Biochemist: The target is a BrnT family toxin: MFEWDEEKNRSNIRKHGVGFQTAIRIFEGAVLSWVDERAAYGETRYHSIGQIEGIVFLAVIHTDRAGRTRIISARPANRRERKRYDEEIRKRTEP

The starting nanobody, numbered sequentially, is: QVQLVESGGGLVQSGDSLRLSCTASGRSIVYSGMGWYRQAPGKRRELVADILGNTVTSYADSVKGRFTISRDNTKDTVYLQMNSLKPEDTAVYYCNANDLETDEDYWGKGTQVTVSS

Predicted complex (target, then binder):
Amino acid sequence: MFEWDEEKNRSNIRKHGVGFQTAIRIFEGAVLSWVDERAAYGETRYHSIGQIEGIVFLAVIHTDRAGRTRIISARPANRRERKRYDEEIRKRTEP
Amino acid sequence: QVQLVESGGGLVQSGDSLRLSCTASGRSIVYSGMGWYRQAPGKRRELVADILGNTVTSYADSVKGRFTISRDNTKDTVYLQMNSLKPEDTAVYYCNANDLETDEDYWGKGTQVTVSS
């Protein structure tokens, strides 16, 4: 299901204060996703915004590898990302 | 370090179309949220449209169905297609770039759009 490079996980914690074991929790709920155009290479990377318990908003870069979701980086979502998440997810849940 | 230059403004008649362009120089905008804002005389600057990636767009209610934001990252350019223009759309239109990692905002100097009856 989920996988990552542990050295990248440790680096991500030092840089952003977010561990990948915590970050994968955004996939338990609704996510807002688009393709990450920065990465060029033999794989498609995705930028996903999600929340943990309605309190913490994270931006997660990930890719698919052989049916598993590989976590590449995670950080707190910025204010534009959080605003857009609220708007888009709210649309999906309104009658 | 980053400069945003808008173009495509002008004077048009009600019902006409215009296409605004905003080109970035000094750094790539590929990891930026891009947006268009406008300010009419005596009013606050307001969001018109913004875009995350190439697909996640948002529009002010007053322009939905008439305006379309898009971007071409190979040219570091964002566009605003404005159709069915109304006198109420008269404003200076500003391009905005928000670096998603640093949350820093960059602004263009604006381009005037004037829609006559």

Structural biologist: Every structure and effect here is a computed prediction rather than a measurement.

Biochemist: Is the binder mutant L52V, N54E, N98W a predicted gain, loss or neutral?

Structural biologist: A large loss, with no reliable pose. Originally, L52 in CDR2 rests against target W34 and R84, N54 hydrogen-bonds to target E37, and N98 in CDR3 engages target N78 and R80. Glutamate might repel E37 and tryptophan might crowd its site, but the changes aren't separated.

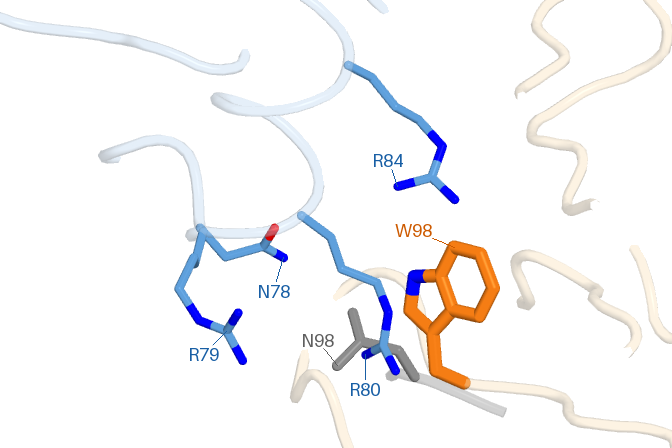
N98W near target N78, R79, R80 and R84, with the old side chain gray, the new orange and target residues blue. Only one of the repeated predictions is pictured each time, with dashes for its possible hydrogen bonds; the text follows the consensus of the predictions, so the two can differ.

Biochemist: Does N54R, L100V, D105Q retain, exceed or fall short of the starting design's predicted binding?

Structural biologist: It falls far short, and its placement is uncertain. Besides altering position 54, it shortens L100, which lies against target E81, and removes the charge behind D105's salt bridges to target R79 and R80. Any of these could matter.

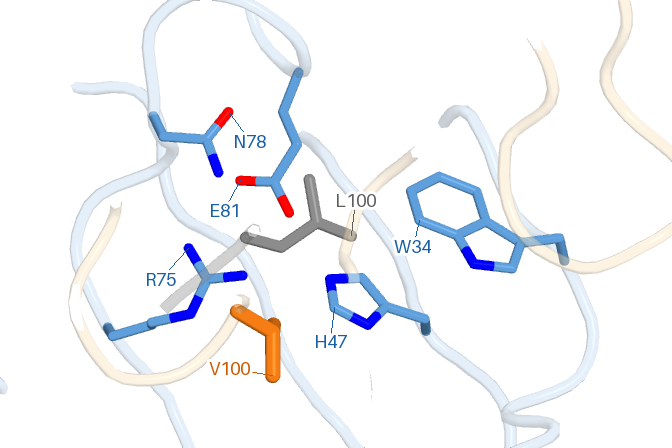
L100V with target W34, R75, N78 and E81.

Biochemist: Does N54S weaken or strengthen the modelled grip?

Structural biologist: It strengthens it, making this mutant the reference. Serine keeps the hydrogen bond to target E37. A smaller donor may fit more comfortably, though the contacts don't show why.

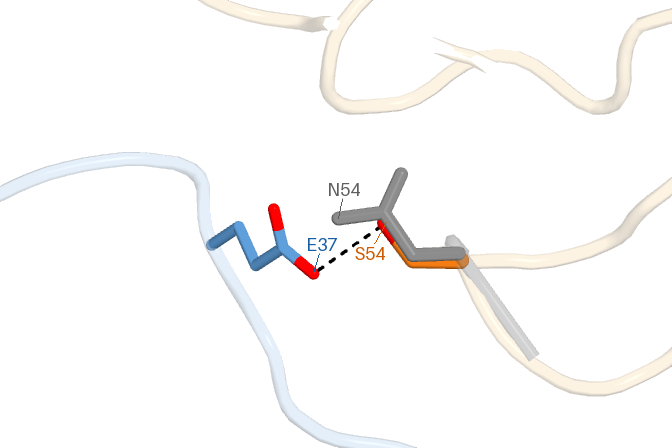
N54S beside target E37.

Biochemist: Does G33K, L52E, N96G sacrifice predicted binding strength?

Structural biologist: Yes, heavily, leaving no dependable pose. In the reference, all these positions meet target R80: G33 through its backbone, L52 by packing and N96 by a hydrogen bond. Lysine brings like charge toward that arginine, while glycine removes a bonding side chain, so there are several suspects.

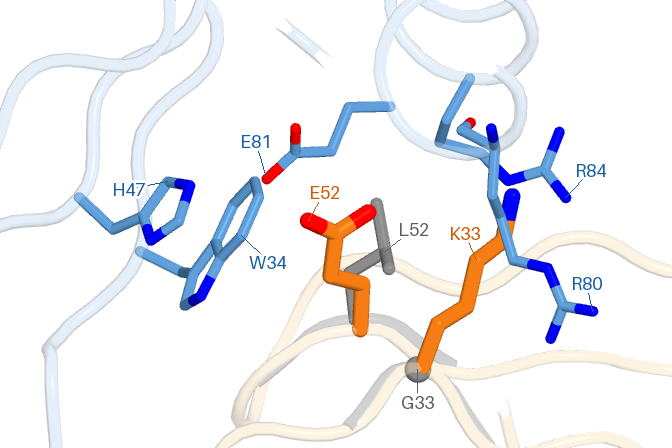
L52E and G33K overlaid on the reference pose, near target W34, R80, E81 and R84.

Biochemist: What's the verdict on S54Y, T55W, E101Q?

Structural biologist: Very unfavourable in the prediction, which finds no convincing arrangement. Large rings replace S54 and T55, the latter only grazing target W34 before. Glutamine also cannot reproduce E101's salt bridge to target K15. Bulk, lost charge or both may be responsible.

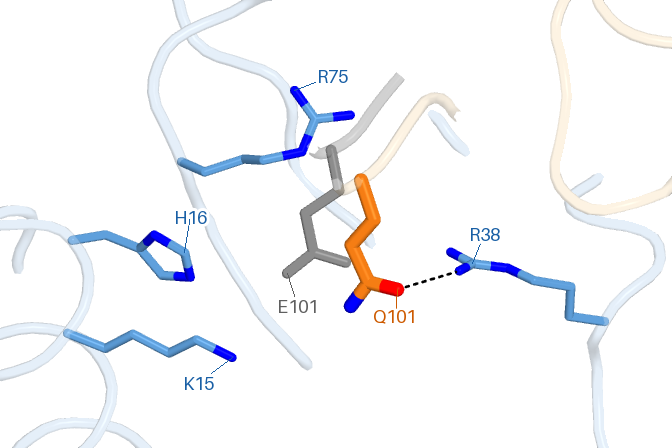
E101Q near target K15 and H16.

Biochemist: Is predicted binding preserved with S58D?

Structural biologist: No, it's reduced. S58 in CDR2 touches target R84 and hydrogen-bonds to target E87. Aspartate keeps the R84 contact and gains a salt bridge to target K91, but puts negative charge beside E87. That repulsion probably outweighs the new pairing.

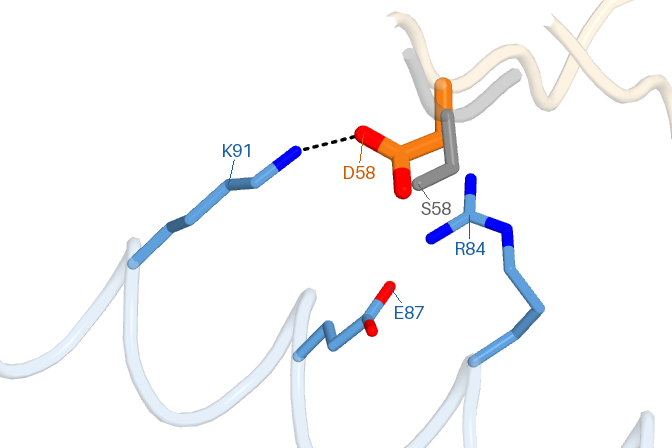
S58D among target R84, E87 and K91.

Biochemist: Gain, loss or neutral for L52I?

Structural biologist: A predicted loss. Isoleucine meets target W34, R80 and R84 just as leucine does, so the contacts offer no explanation. Branching closer to the backbone may fit less well.

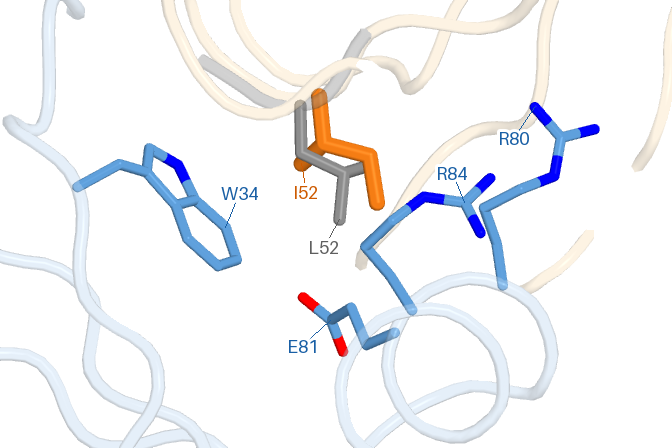
L52I against target W34, R80 and R84.

Biochemist: How does G53Q, L100F, E101D compare with the reference?

Structural biologist: It falls far short in predicted binding, without a trustworthy pose. G53 only brushes target W34, and glutamine may lack room there. Phenylalanine enlarges position 100 near target E81, and aspartate shortens the reach toward target K15. None is tested alone.

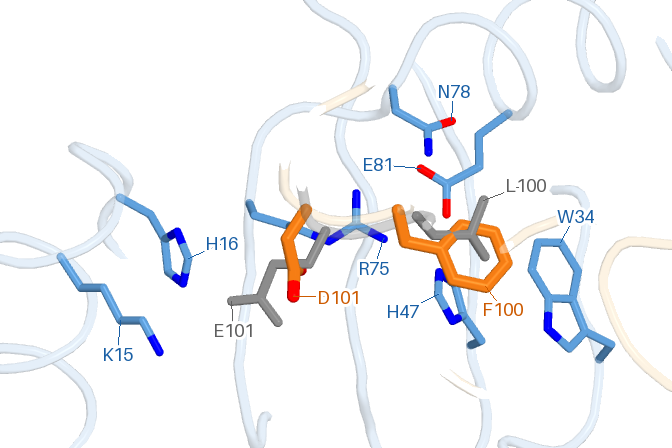
L100F and E101D near target K15, H16, N78 and E81.

Biochemist: What does E101S do to the grip?

Structural biologist: It's predicted to weaken it. The CDR3 glutamate forms a salt bridge with target K15, whereas serine makes no lasting contact. This single change suggests the charge pair is useful.

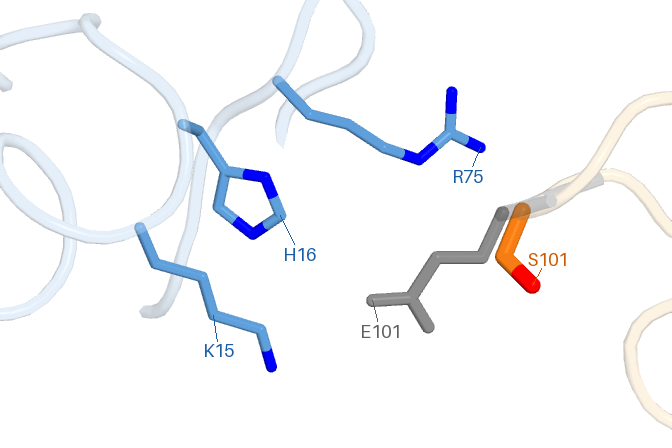
E101S near target K15, H16 and R75.

Biochemist: Does L52H cost binding strength?

Structural biologist: Yes, a great deal in the model. Histidine still touches target W34 and R84 but loses R80, and binder Y31 loses its contacts with target H47 and R75. A flat, polar ring may fit poorly here and disturb neighbouring CDR1.

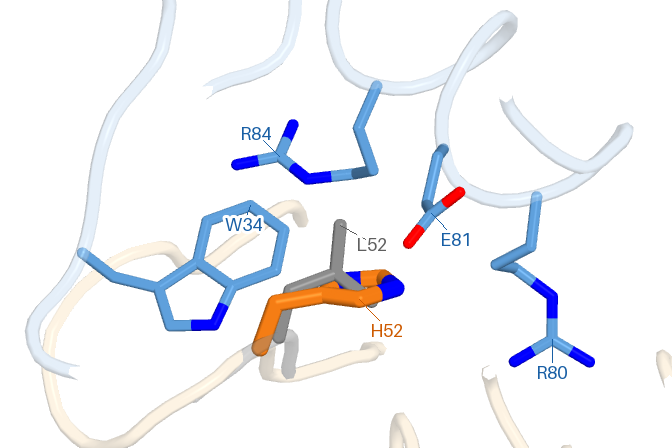
L52H with target W34, R80 and R84.

Biochemist: And the verdict on L100I?

Structural biologist: Unfavourable, with weaker predicted binding. Position 100 trades target E81 for R38, keeps its backbone hydrogen bond to target N78 and adds one to R75. Binder D50 gains a salt bridge to target R80. However, binder Y31 loses target H47 and R75, and binder E101 loses target K15, which may outweigh the gains.

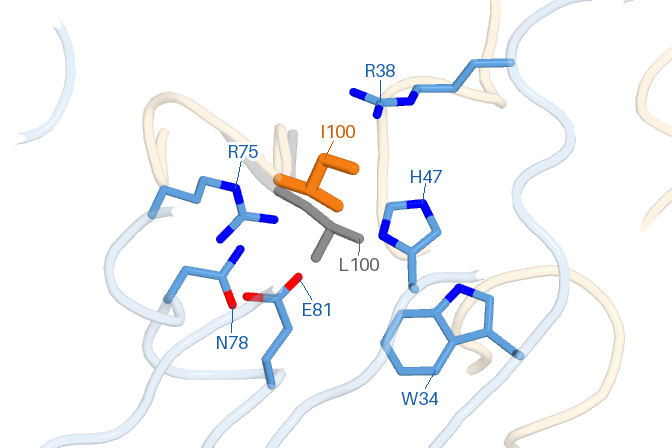
L100I among target R38, R75, N78 and E81.

Biochemist: Does binding survive V30L, Y31D, S58G?

Structural biologist: It's predicted to improve, so this becomes the reference. In CDR1, L30 keeps valine's contacts with target E37 and R38. D31 gives up target H47 and R75 but stays against R38, whose positive charge should suit it. G58 loses the bond to target E87 and hardly reaches R84, while binder L52 picks up target E81. The credit can't be divided, but Y31's extra contacts appear dispensable in this combination.

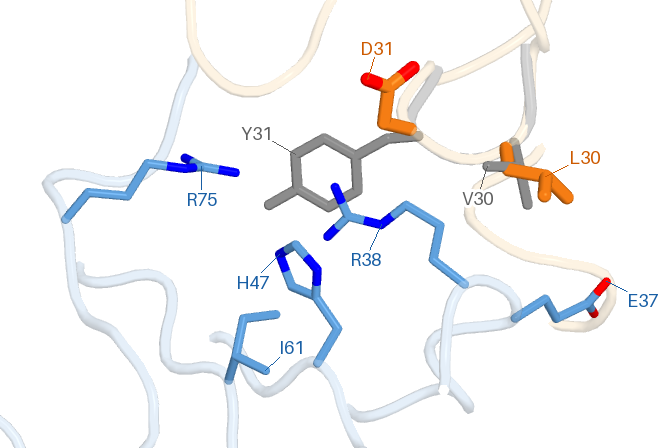
Y31D and V30L near target E37, R38, H47 and R75.

Biochemist: How would you label L52I, N96Y, D103E?

Structural biologist: A large predicted loss, with no credible docking. L52I is already unfavourable alone in an earlier background. Tyrosine now also replaces N96, a hydrogen-bond partner of target R80, and glutamate lengthens D103 against target N78. Their shares are unknown.

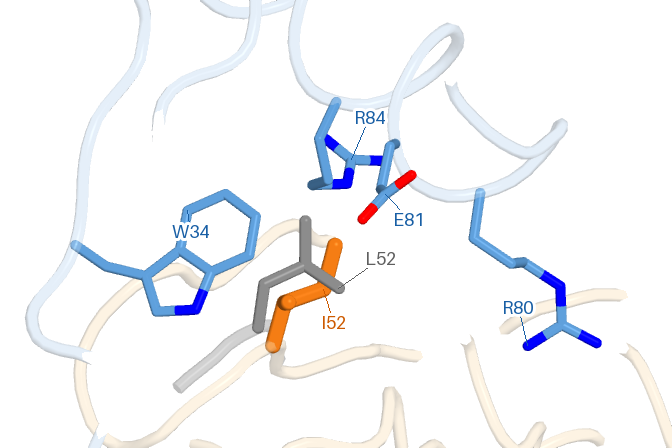
L52I overlaid on the reference pose, near target W34, R80, E81 and R84.

Biochemist: Does S32L, D99E, D105E match, exceed or trail the reference?

Structural biologist: It exceeds it in predicted binding and becomes the new reference. The changed residues explain little: position 32 has no stable contact either way, 99 still just skims target N78, and 105 exchanges a salt bridge with target R80 for a faint touch on R79.

Elsewhere, binder D50 and L52 engage target R80, and S54 adds a backbone bond to target E37. Binder D31 loses packing against target R38, and N98 loses packing against target R80 and its bond to N78. The benefit may be indirect, through repositioned loops.

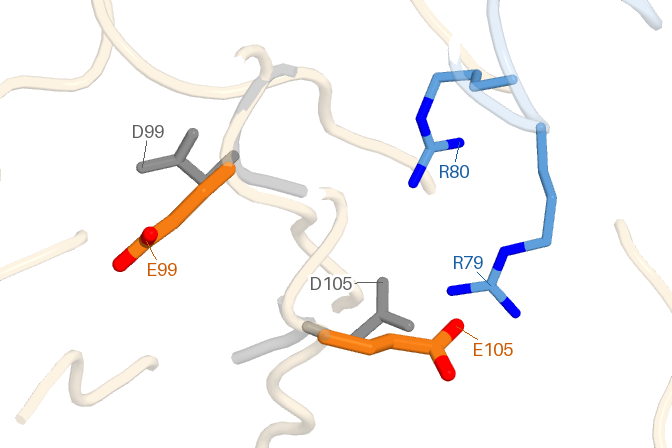
D105E and D99E near target R79 and R80.

Biochemist: Is the grip tighter or looser with D50E, S54W, E105G?

Structural biologist: Much looser, by prediction, and the pose is unresolved. D50 bridges target R80 and R84, a geometry that a longer acid may upset. Tryptophan removes the serine hydroxyl that bonds to target E37. E105 has little contact to lose, though its charge could still matter.

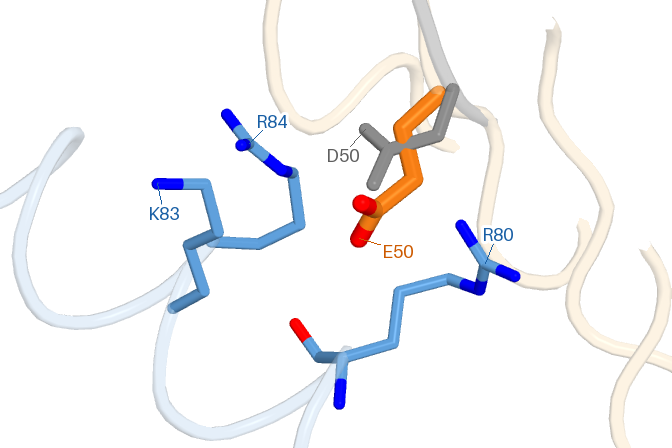
D50E overlaid on the reference pose, near target R80, K83 and R84.

Biochemist: Is any strength sacrificed with G33R?

Structural biologist: Yes, the predicted loss is large, and no firm pose emerges. Glycine sits at the edge of target R80. Arginine adds bulk and like charge there, and could also strain a backbone shape that glycine permits.

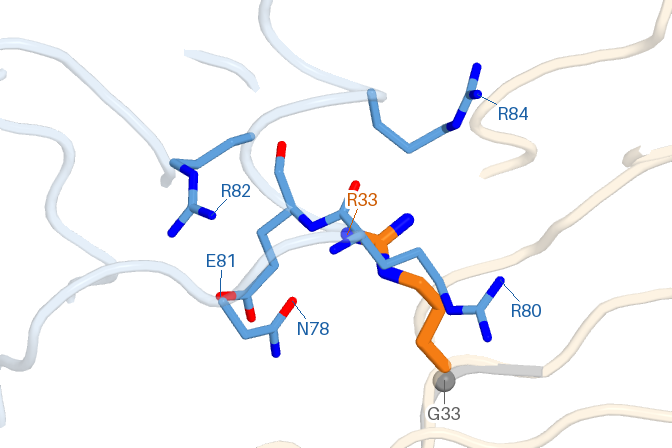
G33R overlaid on the reference pose, near target N78, R80 and R84.

Biochemist: What's the verdict on D31W, G33W, M34Q?

Structural biologist: Strongly unfavourable as computed, with the binder's position in doubt. It removes D31's salt bridge to target R38 and alters G33 and M34, both in slight contact with target R80. Crowding at 33 would fit the lysine and arginine results, but isn't isolated here.

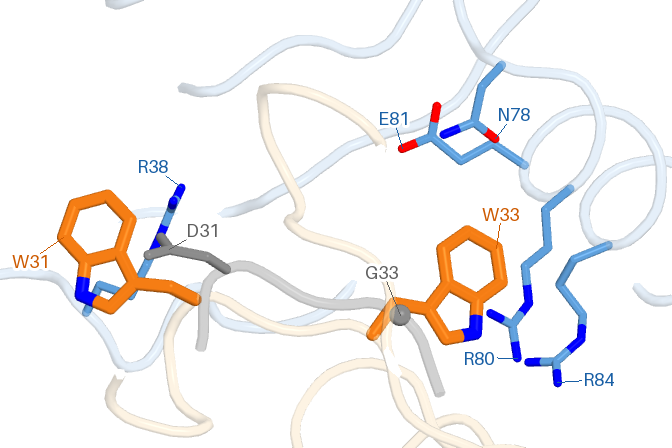
G33W and D31W near target R38, N78 and R80.

Biochemist: Which design is best overall?

Structural biologist: The one carrying V30L, Y31D, S32L, N54S, S58G, D99E and D105E. It has a confidently modelled interface and far better predicted binding than the start.

Its sequence is: QVQLVESGGGLVQSGDSLRLSCTASGRSILDLGMGWYRQAPGKRRELVADILGSTVTGYADSVKGRFTISRDNTKDTVYLQMNSLKPEDTAVYYCNANELETDEEYWGKGTQVTVSS

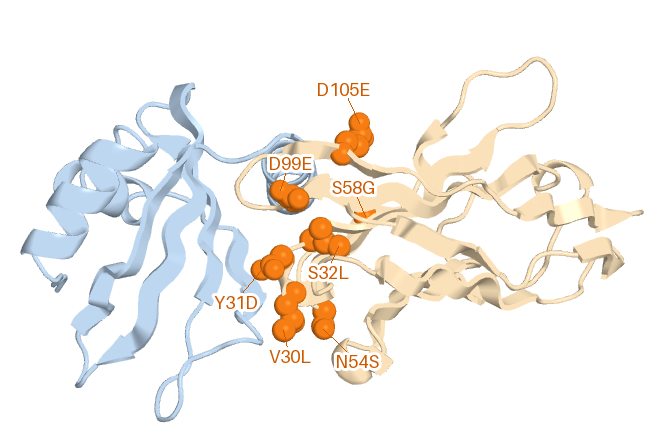
The final complex, with the target pale blue, the binder pale orange and side chains that differ from the start as orange spheres.

Biochemist: So what does this target want from a binder?

Structural biologist: The predictions favor well-placed acids facing its basic residues: binder D50 against target R80 and R84, D103 against R79, E101 against K15 and D31 against R38. Binder N96 and N98 add hydrogen bonds to target R80.

They also favor leucine at binder 52, nestled against target W34, R80, E81 and R84, with V56 alongside covering target L32 and W34. Binder 54 does best with serine, a small donor for target E37, and 100 with leucine, its backbone bonding to target R75 and N78.

They argue against replacing binder G33 with large or positive residues, putting an acid at 58 beside target E87, or removing the charge at 101. Even isoleucine for leucine is predicted to hurt at 52 and 100, so shape seems to matter along with hydrophobicity. Aromatics at 54 also look unpromising, though that evidence comes only from combined changes.